The starting design is a nanobody against a nuclear transport factor 2 family protein from Bacteroidota. Its CDR2 lies along a target strand, while side chains from all three CDRs rest on a neighbouring helix. Every structure and outcome here is a computed prediction, and none comes from an experiment.

Target sequence: MNTTVEQILMHHLIAFGDNNLDEILKDYTPESVIMTPNGTVKGLTEIQGFFEDFFEAIPTGSAFSMQQKIIEGNVAYIAWASKSNSVEIPMGTDTFVFEGDKIQYHTVADYRL

Starting nanobody: EVQLVESGGGLVQPGRSLTLSCAASGFTFNKVLMTWYRQAPGKQRELVAFIYRTLTYLADSVKGRFTISRDNAKNSIYLQMNSLRPEDTALYYCAAGGARSLLSKNYYKYWGQGTQVTVSS

Folding the sequences together gives this model.
């Protein structure tokens, strides 16, 4: 399989838009780390919990506008805005560092109104 | 039979607007990644925008000038193109993802024939 960083990123975003945990977790490994302003999330069980919390804030049907997408080698960056019935996020950013066809490191921060 | 038919292209002066549409038939539209591409003569194909459910993206070159939207009842997506520039001149066409994973090499299964946009003084 000749999967590009862009294809993996698109898969991740689509799986997120579907609130599909099983597909999201296919982009990670047990060694993967998500880094947030509130600390580190490591391993598939903790990553699942991170996304479950995120889905409560931004359930399926919420607006999600990707405002920037930059790919440099094995690193992808996105900036986005989102709005749901419960929260408005005028700015969120993620950086993904890929190793092979998996996300090894993922940074994320957002600002909520 | 699955078909994607683009329309709305034409010749316009710089600064004007056009609305492109892509009508889909032969499949259920609501859970499919839909994408606008464009290609100028002698250039590589360029992603312009995509939409999946309520997730949208617009390329840097068109951000702030173009918007993408969908109408599930009409099985259609739209590209609103404002403040057109000569460099927007291209054949614009839509693509739809198939039933297979986006991790596959051939994730866009269906392509339209395209509609020409020419921006000239």
């Amino acid at each position: 399989m000749n999967t590009t960083v862009e294809q993996i990123l698109m898969h991740h975003l689509i799986a997120f838009g579907d609130n599909n945990l099983d597909e999201i977790l296919k982009d990670y490994t047990p060694e993967s780390v998500i880094m947030t302003p509130n600390g580190t999330v490591k391993g598939l069980t903790e990553i699942q919990g991170f996304f479950e919390d995120f889905f409560e804030a931004i359930p399926t049907g919420s607006a999600f506008s990707m405002q920037q997408k930059i790919i440099e080698g094995n690193v992808a960056y996105i900036a986005w805005a989102s709005k749901s019935n419960s929260v408005e996020i005028p700015m969120g950013t993620d950086t993904f560092v890929f190793e092979g066809d998996k996300i090894q490191y993922h940074t994320v921060a957002d600002y909520r109104l | 039979e699955v078909q994607l038919v683009e329309s709305g292209g034409g010749l316009v002066q710089p600064g004007r607007s056009l609305t492109l549409s892509c009508a889909a038939s032969g499949f259920t539209f609501n859970k499919v990644l839909m994408t606008w591409y464009r290609q100028a003569p002698g250039k590589q194909r360029e992603l312009v925008a995509f939409i999946y459910r309520t997730l949208t993206y617009l390329a840097d070159s068109v951000k702030g000038r173009f918007t993408i939207s969908r109408d599930n009842a009409k099985n259609s997506i739209y590209l609103q193109m404002n403040s057109l520039r000569p460099e927007d001149t291209a054949l614009y066409y839509c693509a739809a993802g198939g039933a297979r994973s986006l991790l596959s090499k051939n994730y866009y299964k269906y392509w339209g024939q395209g509609t020409q946009v020419t921006v000239s003084s």

Residues are numbered sequentially along each chain, without an antibody scheme. The binder's Thr54 and Thr56 pair backbone to backbone with the strand carrying target Phe64 and Met66. Along the helix, binder Leu33, Phe50 and Leu102 cover target Met10, and binder Tyr52 and Arg53 meet target Asp18. All replacements are in the binder.

The first design puts aspartate in place of Leu55, and predicted binding is reduced. The leucine lies against target Leu13 and Phe64, whereas the variant has no reliable pose. Burying a charge in this hydrophobic patch is probably costly.

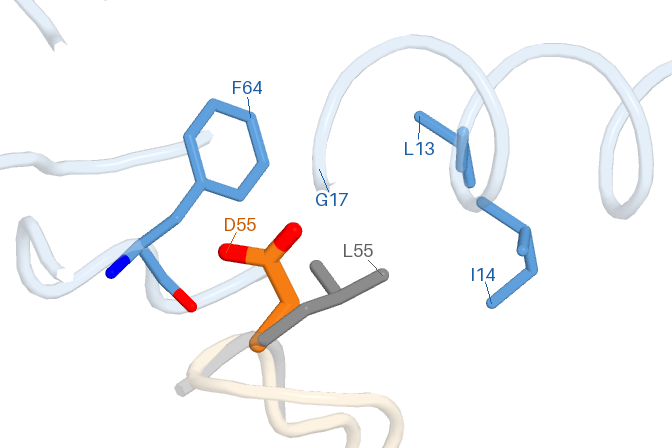
Aspartate (orange) in place of Leu55 (gray) is overlaid on the earlier pose, with target Leu13, Ile14 and Phe64 in blue. In every panel, a dashed line is a polar contact in that particular model; the description keeps to bonds found in a majority of the models.

Asparagine in place of Thr54 also reduces predicted binding. Besides pairing with the strand, the threonine hydrogen-bonds to the backbone of target Ser62. The variant cannot be placed with confidence, so the fate of these bonds is unknown.

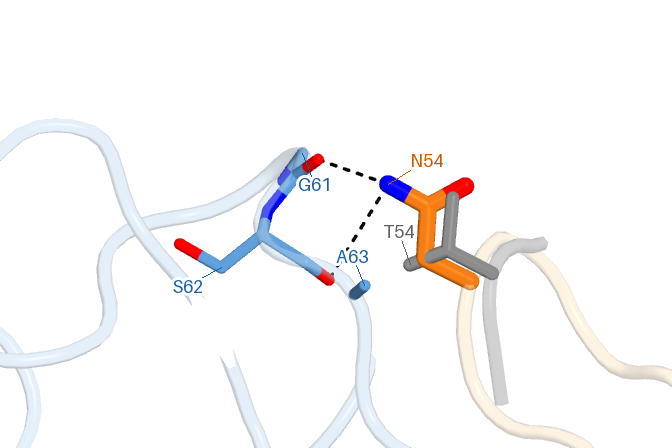
Asparagine in place of Thr54 is shown beside target Gly61, Ser62 and Ala63.

With histidine in place of Tyr52 and valine in place of Leu55, predicted binding is reduced. The tyrosine rests on target Ile14 and hydrogen-bonds to Asp18. Both new side chains are shorter and may miss the old partners, but the pose is uncertain and neither can be blamed alone.

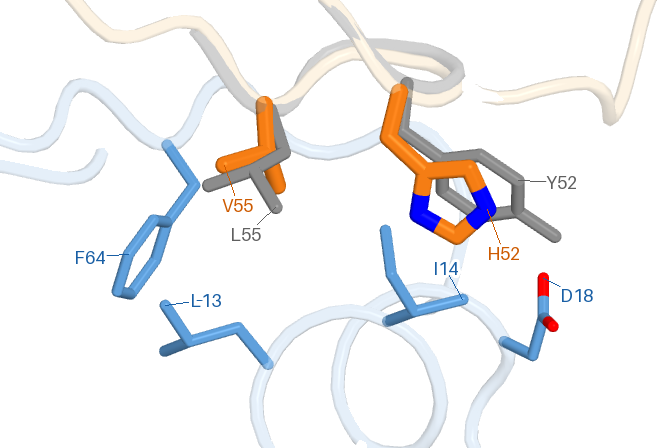
Histidine at 52 and valine at 55 are overlaid on the earlier pose near target Leu13, Ile14, Asp18 and Phe64.

Isoleucine in place of Leu55, together with tyrosine in place of Ser101, improves predicted binding, and both enter the running best. The isoleucine keeps target Phe64 but gives up Leu13. Where the serine has no lasting contact, the tyrosine reaches target His11, Ile14 and Glu23 and hydrogen-bonds to Asn20. This design cannot separate their contributions.

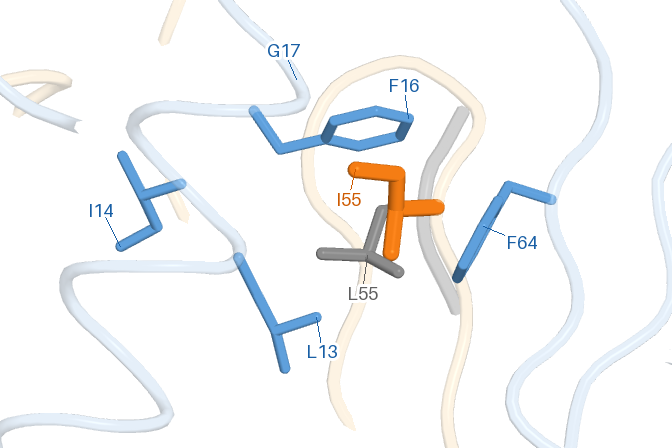
Isoleucine in place of Leu55 is shown with target Leu13, Phe16 and Phe64.

Glycine in place of Thr54 improves predicted binding and is kept. Contact with target Gly61 and the bond to Ser62 disappear, while backbone pairing with Phe64 survives. Elsewhere, binder Ser104 and Tyr107 pick up target Gln7. Glycine's flexibility may let CDR2 settle against the strand with less strain.

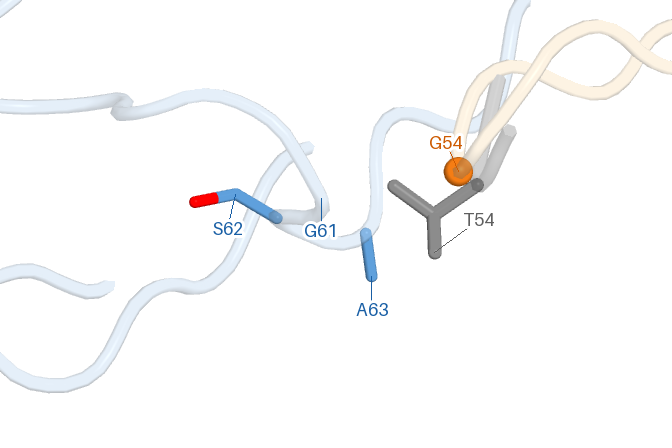
Glycine in place of Thr54 appears beside target Gly61, Ser62 and Ala63.

Arginine in place of Leu103 leaves predicted binding essentially unchanged, so the running best stands. The leucine touches target Thr3, Ile8 and His11. The arginine keeps His11 and forms salt bridges with target Asp27 and Asp101, but the nearby positive charge of target Lys102 may offset them.

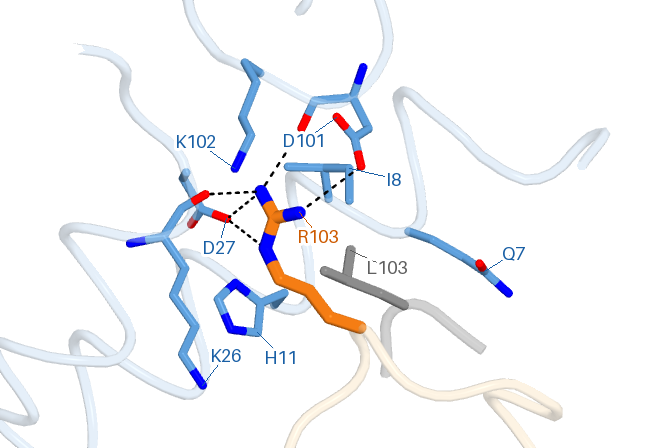
Arginine in place of Leu103 is shown among target His11, Asp27, Asp101 and Lys102.

The next design has lysine in place of Arg53, arginine in place of Gly54, glutamate in place of Leu58 and histidine in place of Tyr101, and predicted binding is reduced. The lysine preserves the salt bridge to target Asp18, and the arginine adds hydrogen bonds to target Asn19, Ile58 and Pro59. Binder position 53 loses some packing, and 58 and 101 lose marginal contacts. No single cause stands out, but extra hydrogen bonds evidently guarantee nothing.

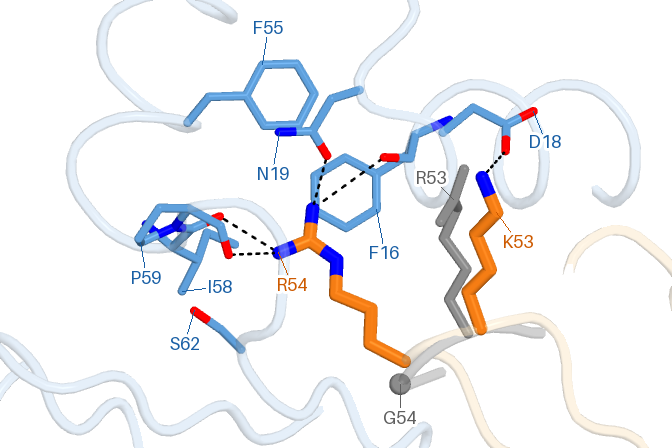
Lysine at 53 and arginine at 54 are shown with target Asp18, Asn19, Ile58 and Pro59.

With glutamine in place of Ser104, predicted binding is about the same, and serine stays. A backbone hydrogen bond to target Gln7 fades to a glancing contact, suggesting that this bond matters little.

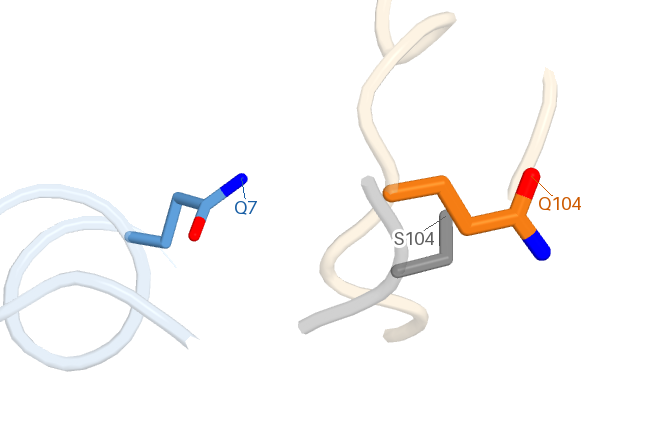
Glutamine in place of Ser104 appears beside target Gln7.

Threonine in place of Gly98 improves predicted binding and joins the running best. Neither residue holds a steady contact with the target, and binder Ser104 and Tyr107 let go of target Gln7, so the contacts do not explain the gain. Threonine might stiffen CDR3.

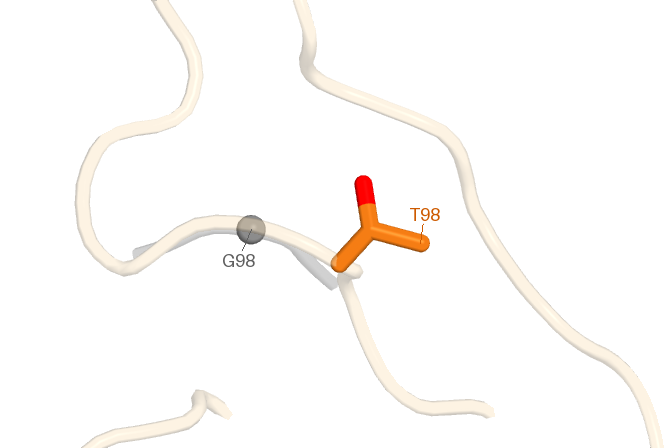
Threonine in place of Gly98 is shown with no target residue near enough to draw.

Serine in place of Tyr52, glutamate in place of Ile55, threonine in place of Tyr57 and isoleucine in place of Arg100 together reduce predicted binding sharply. The old side chains cover target Ile14, Phe64, Met66 and Lys69 and bond to Asp18. No dependable pose remains, plausibly because so much packing and polar pairing is disturbed at once.

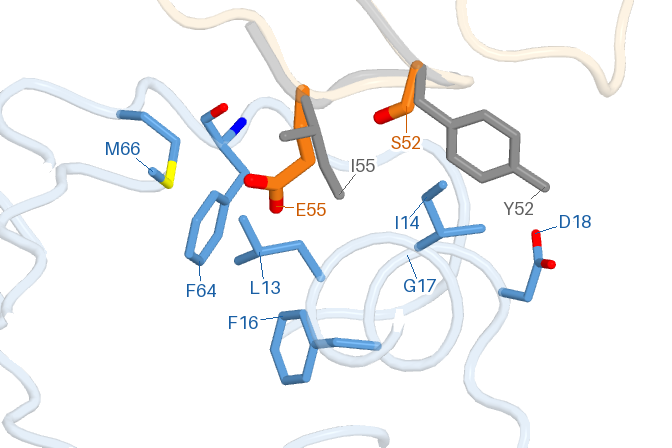
Serine at 52 and glutamate at 55 are overlaid on the earlier pose near target Ile14, Asp18, Phe64 and Met66.

Another design combines alanine in place of Gly97, arginine in place of Leu103, aspartate in place of Tyr107 and methionine in place of Lys109. Predicted binding is improved, and all four are carried forward. Only position 103 has steady target contacts, trading Gln7 for Ile8, Lys26 and salt bridges to Asp27 and Asp101. Yet arginine alone is neutral in the earlier design, so the gain may depend on the combination.

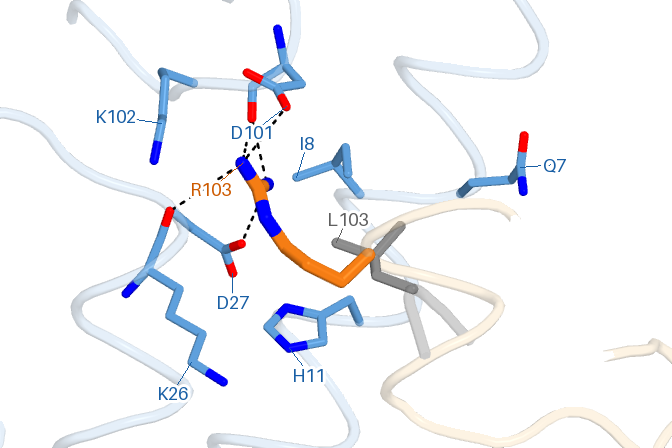
Arginine in place of Leu103 is shown with target Ile8, Lys26, Asp27 and Asp101.

Asparagine in place of Lys31 reduces predicted binding. This CDR1 lysine has no lasting partner, and the asparagine only grazes target Asp18. The cause may be indirect, since binder Phe50 loses target Leu13 and binder Leu102 loses target Gln7 and Met10.

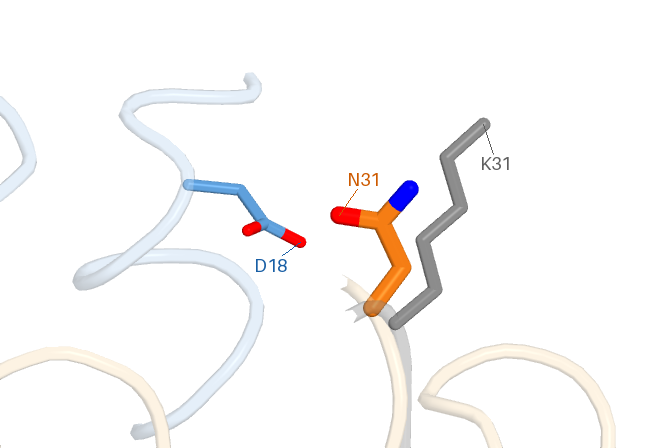
Asparagine in place of Lys31 appears near target Asp18.

With phenylalanine in place of Tyr101 and leucine in place of Arg103, predicted binding is reduced. Position 101 loses only a faint contact, while position 103 keeps target His11 but forfeits its salt bridges. That suggests arginine is useful in this version of CDR3, although the paired replacements leave it unproven.

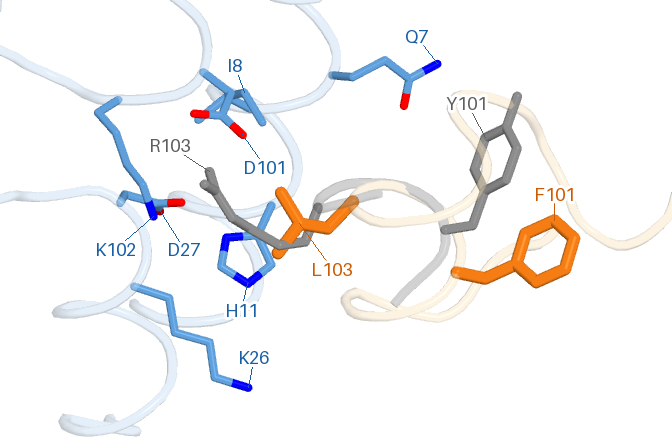
Phenylalanine at 101 and leucine at 103 are shown with target Gln7, His11, Asp27 and Asp101.

Tryptophan in place of Tyr52, with isoleucine in place of Thr98, greatly reduces predicted binding and leaves the pose unresolved. The threonine merely brushes target Ile14, whereas the tyrosine engages both Ile14 and Asp18. The larger ring may fit poorly there, though the isoleucine could contribute.

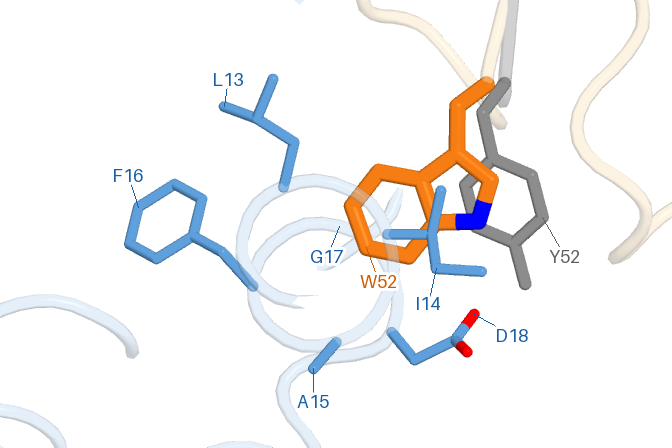
Tryptophan in place of Tyr52 is overlaid on the earlier pose near target Ile14, Gly17 and Asp18.

Serine in place of Leu102 leaves predicted binding roughly unchanged and is not kept. Packing against target Gln7, Met10 and His11 dwindles to a light touch on His11. Binder Arg100 gains target Ile14 and a salt bridge to Asp18, which may compensate.

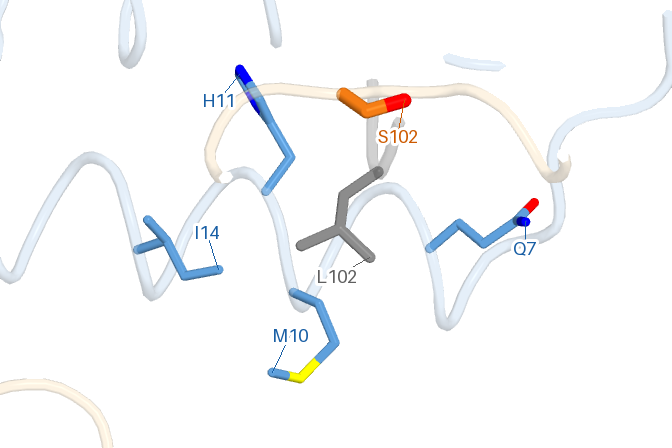
Serine in place of Leu102 is shown with target Gln7, Met10, His11 and Ile14.

When arginine stands in place of Tyr52, predicted binding is strongly reduced, and no trustworthy pose emerges. Arginine could in principle pair with target Asp18, but opposite charge seems a poor substitute for a ring that covers target Ile14 while presenting a hydroxyl to the aspartate.

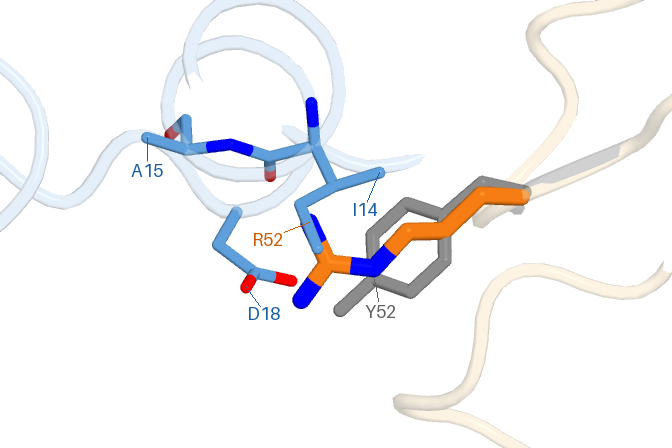
Arginine in place of Tyr52 is overlaid on the earlier pose near target Ile14, Ala15 and Asp18.

Serine in place of Tyr101 improves predicted binding, returning the starting residue to the running best. Either side chain only skims target Gln7, but binder Leu102 and Ser104 now make backbone hydrogen bonds to it, and Leu102 also reaches target Ile14. The smaller residue may let its neighbours seat better. This hints that the earlier paired gain owes more to binder Ile55.

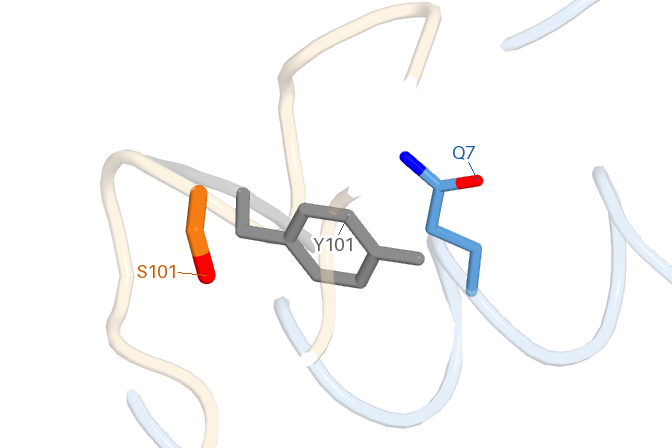
Serine in place of Tyr101 appears beside target Gln7.

With phenylalanine in place of Tyr108, predicted binding is effectively unchanged, and tyrosine stays. The ring still lies on target Gln7 but loses Thr3, so the hydroxyl appears dispensable.

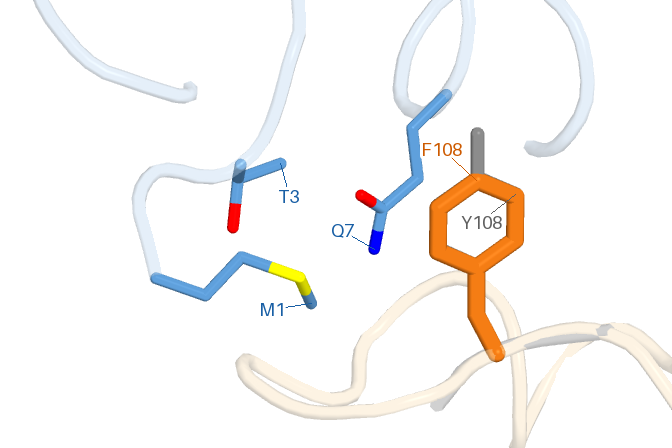
Phenylalanine in place of Tyr108 is shown with target Met1, Thr3 and Gln7.

Isoleucine in place of Tyr52 reduces predicted binding by a large margin. It retains target Ile14 but loses both the packing and the hydrogen bond at Asp18. Hydrophobic contact alone appears insufficient here.

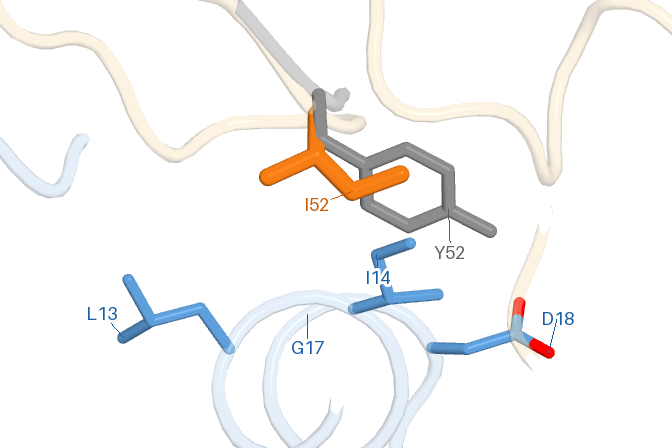
Isoleucine in place of Tyr52 is shown with target Ile14, Gly17 and Asp18.

The best design overall is the one that restores Ser101, and its predicted binding is greatly improved over the start, with a confidently modelled interface. It carries the replacements Gly54, Ile55, Ala97, Thr98, Arg103, Asp107 and Met109.

Final nanobody: EVQLVESGGGLVQPGRSLTLSCAASGFTFNKVLMTWYRQAPGKQRELVAFIYRGITYLADSVKGRFTISRDNAKNSIYLQMNSLRPEDTALYYCAAATARSLRSKNDYMYWGQGTQVTVSS

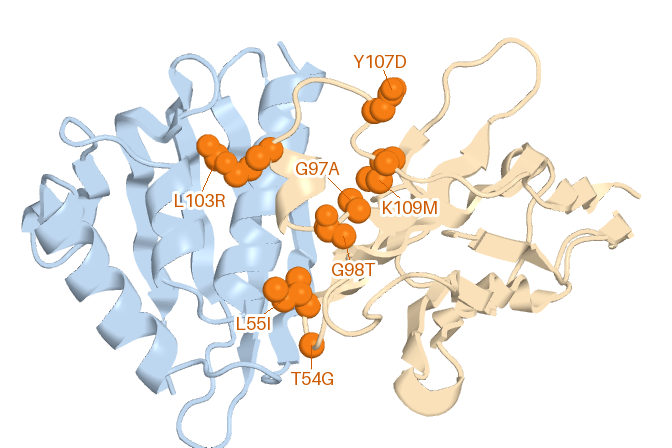
The final complex shows the target in pale blue and the binder in pale orange, with side chains that differ from the start as orange spheres.

Against this target, the predictions favor a CDR2 that grips both helix and strand. Binder position 52 prefers tyrosine, which combines packing on target Ile14 with a hydrogen bond to Asp18. Binder positions 54 and 56 pair with the strand's backbone, with glycine the best residue tried at 54, and position 55 suits isoleucine or leucine against target Phe64. Binder Leu33, Leu47 and Phe50 cover target Met10, though they are never varied.

In CDR3, the predictions favor threonine over glycine at 98 and a small serine at 101. Arginine at 103, facing target Asp27, is favored along with its companion replacements, while binder positions 102, 104 and 108 tolerate the alternatives tried. The changes to avoid are replacing Tyr52, putting a negative charge at 55, and introducing asparagine at 31 or 54.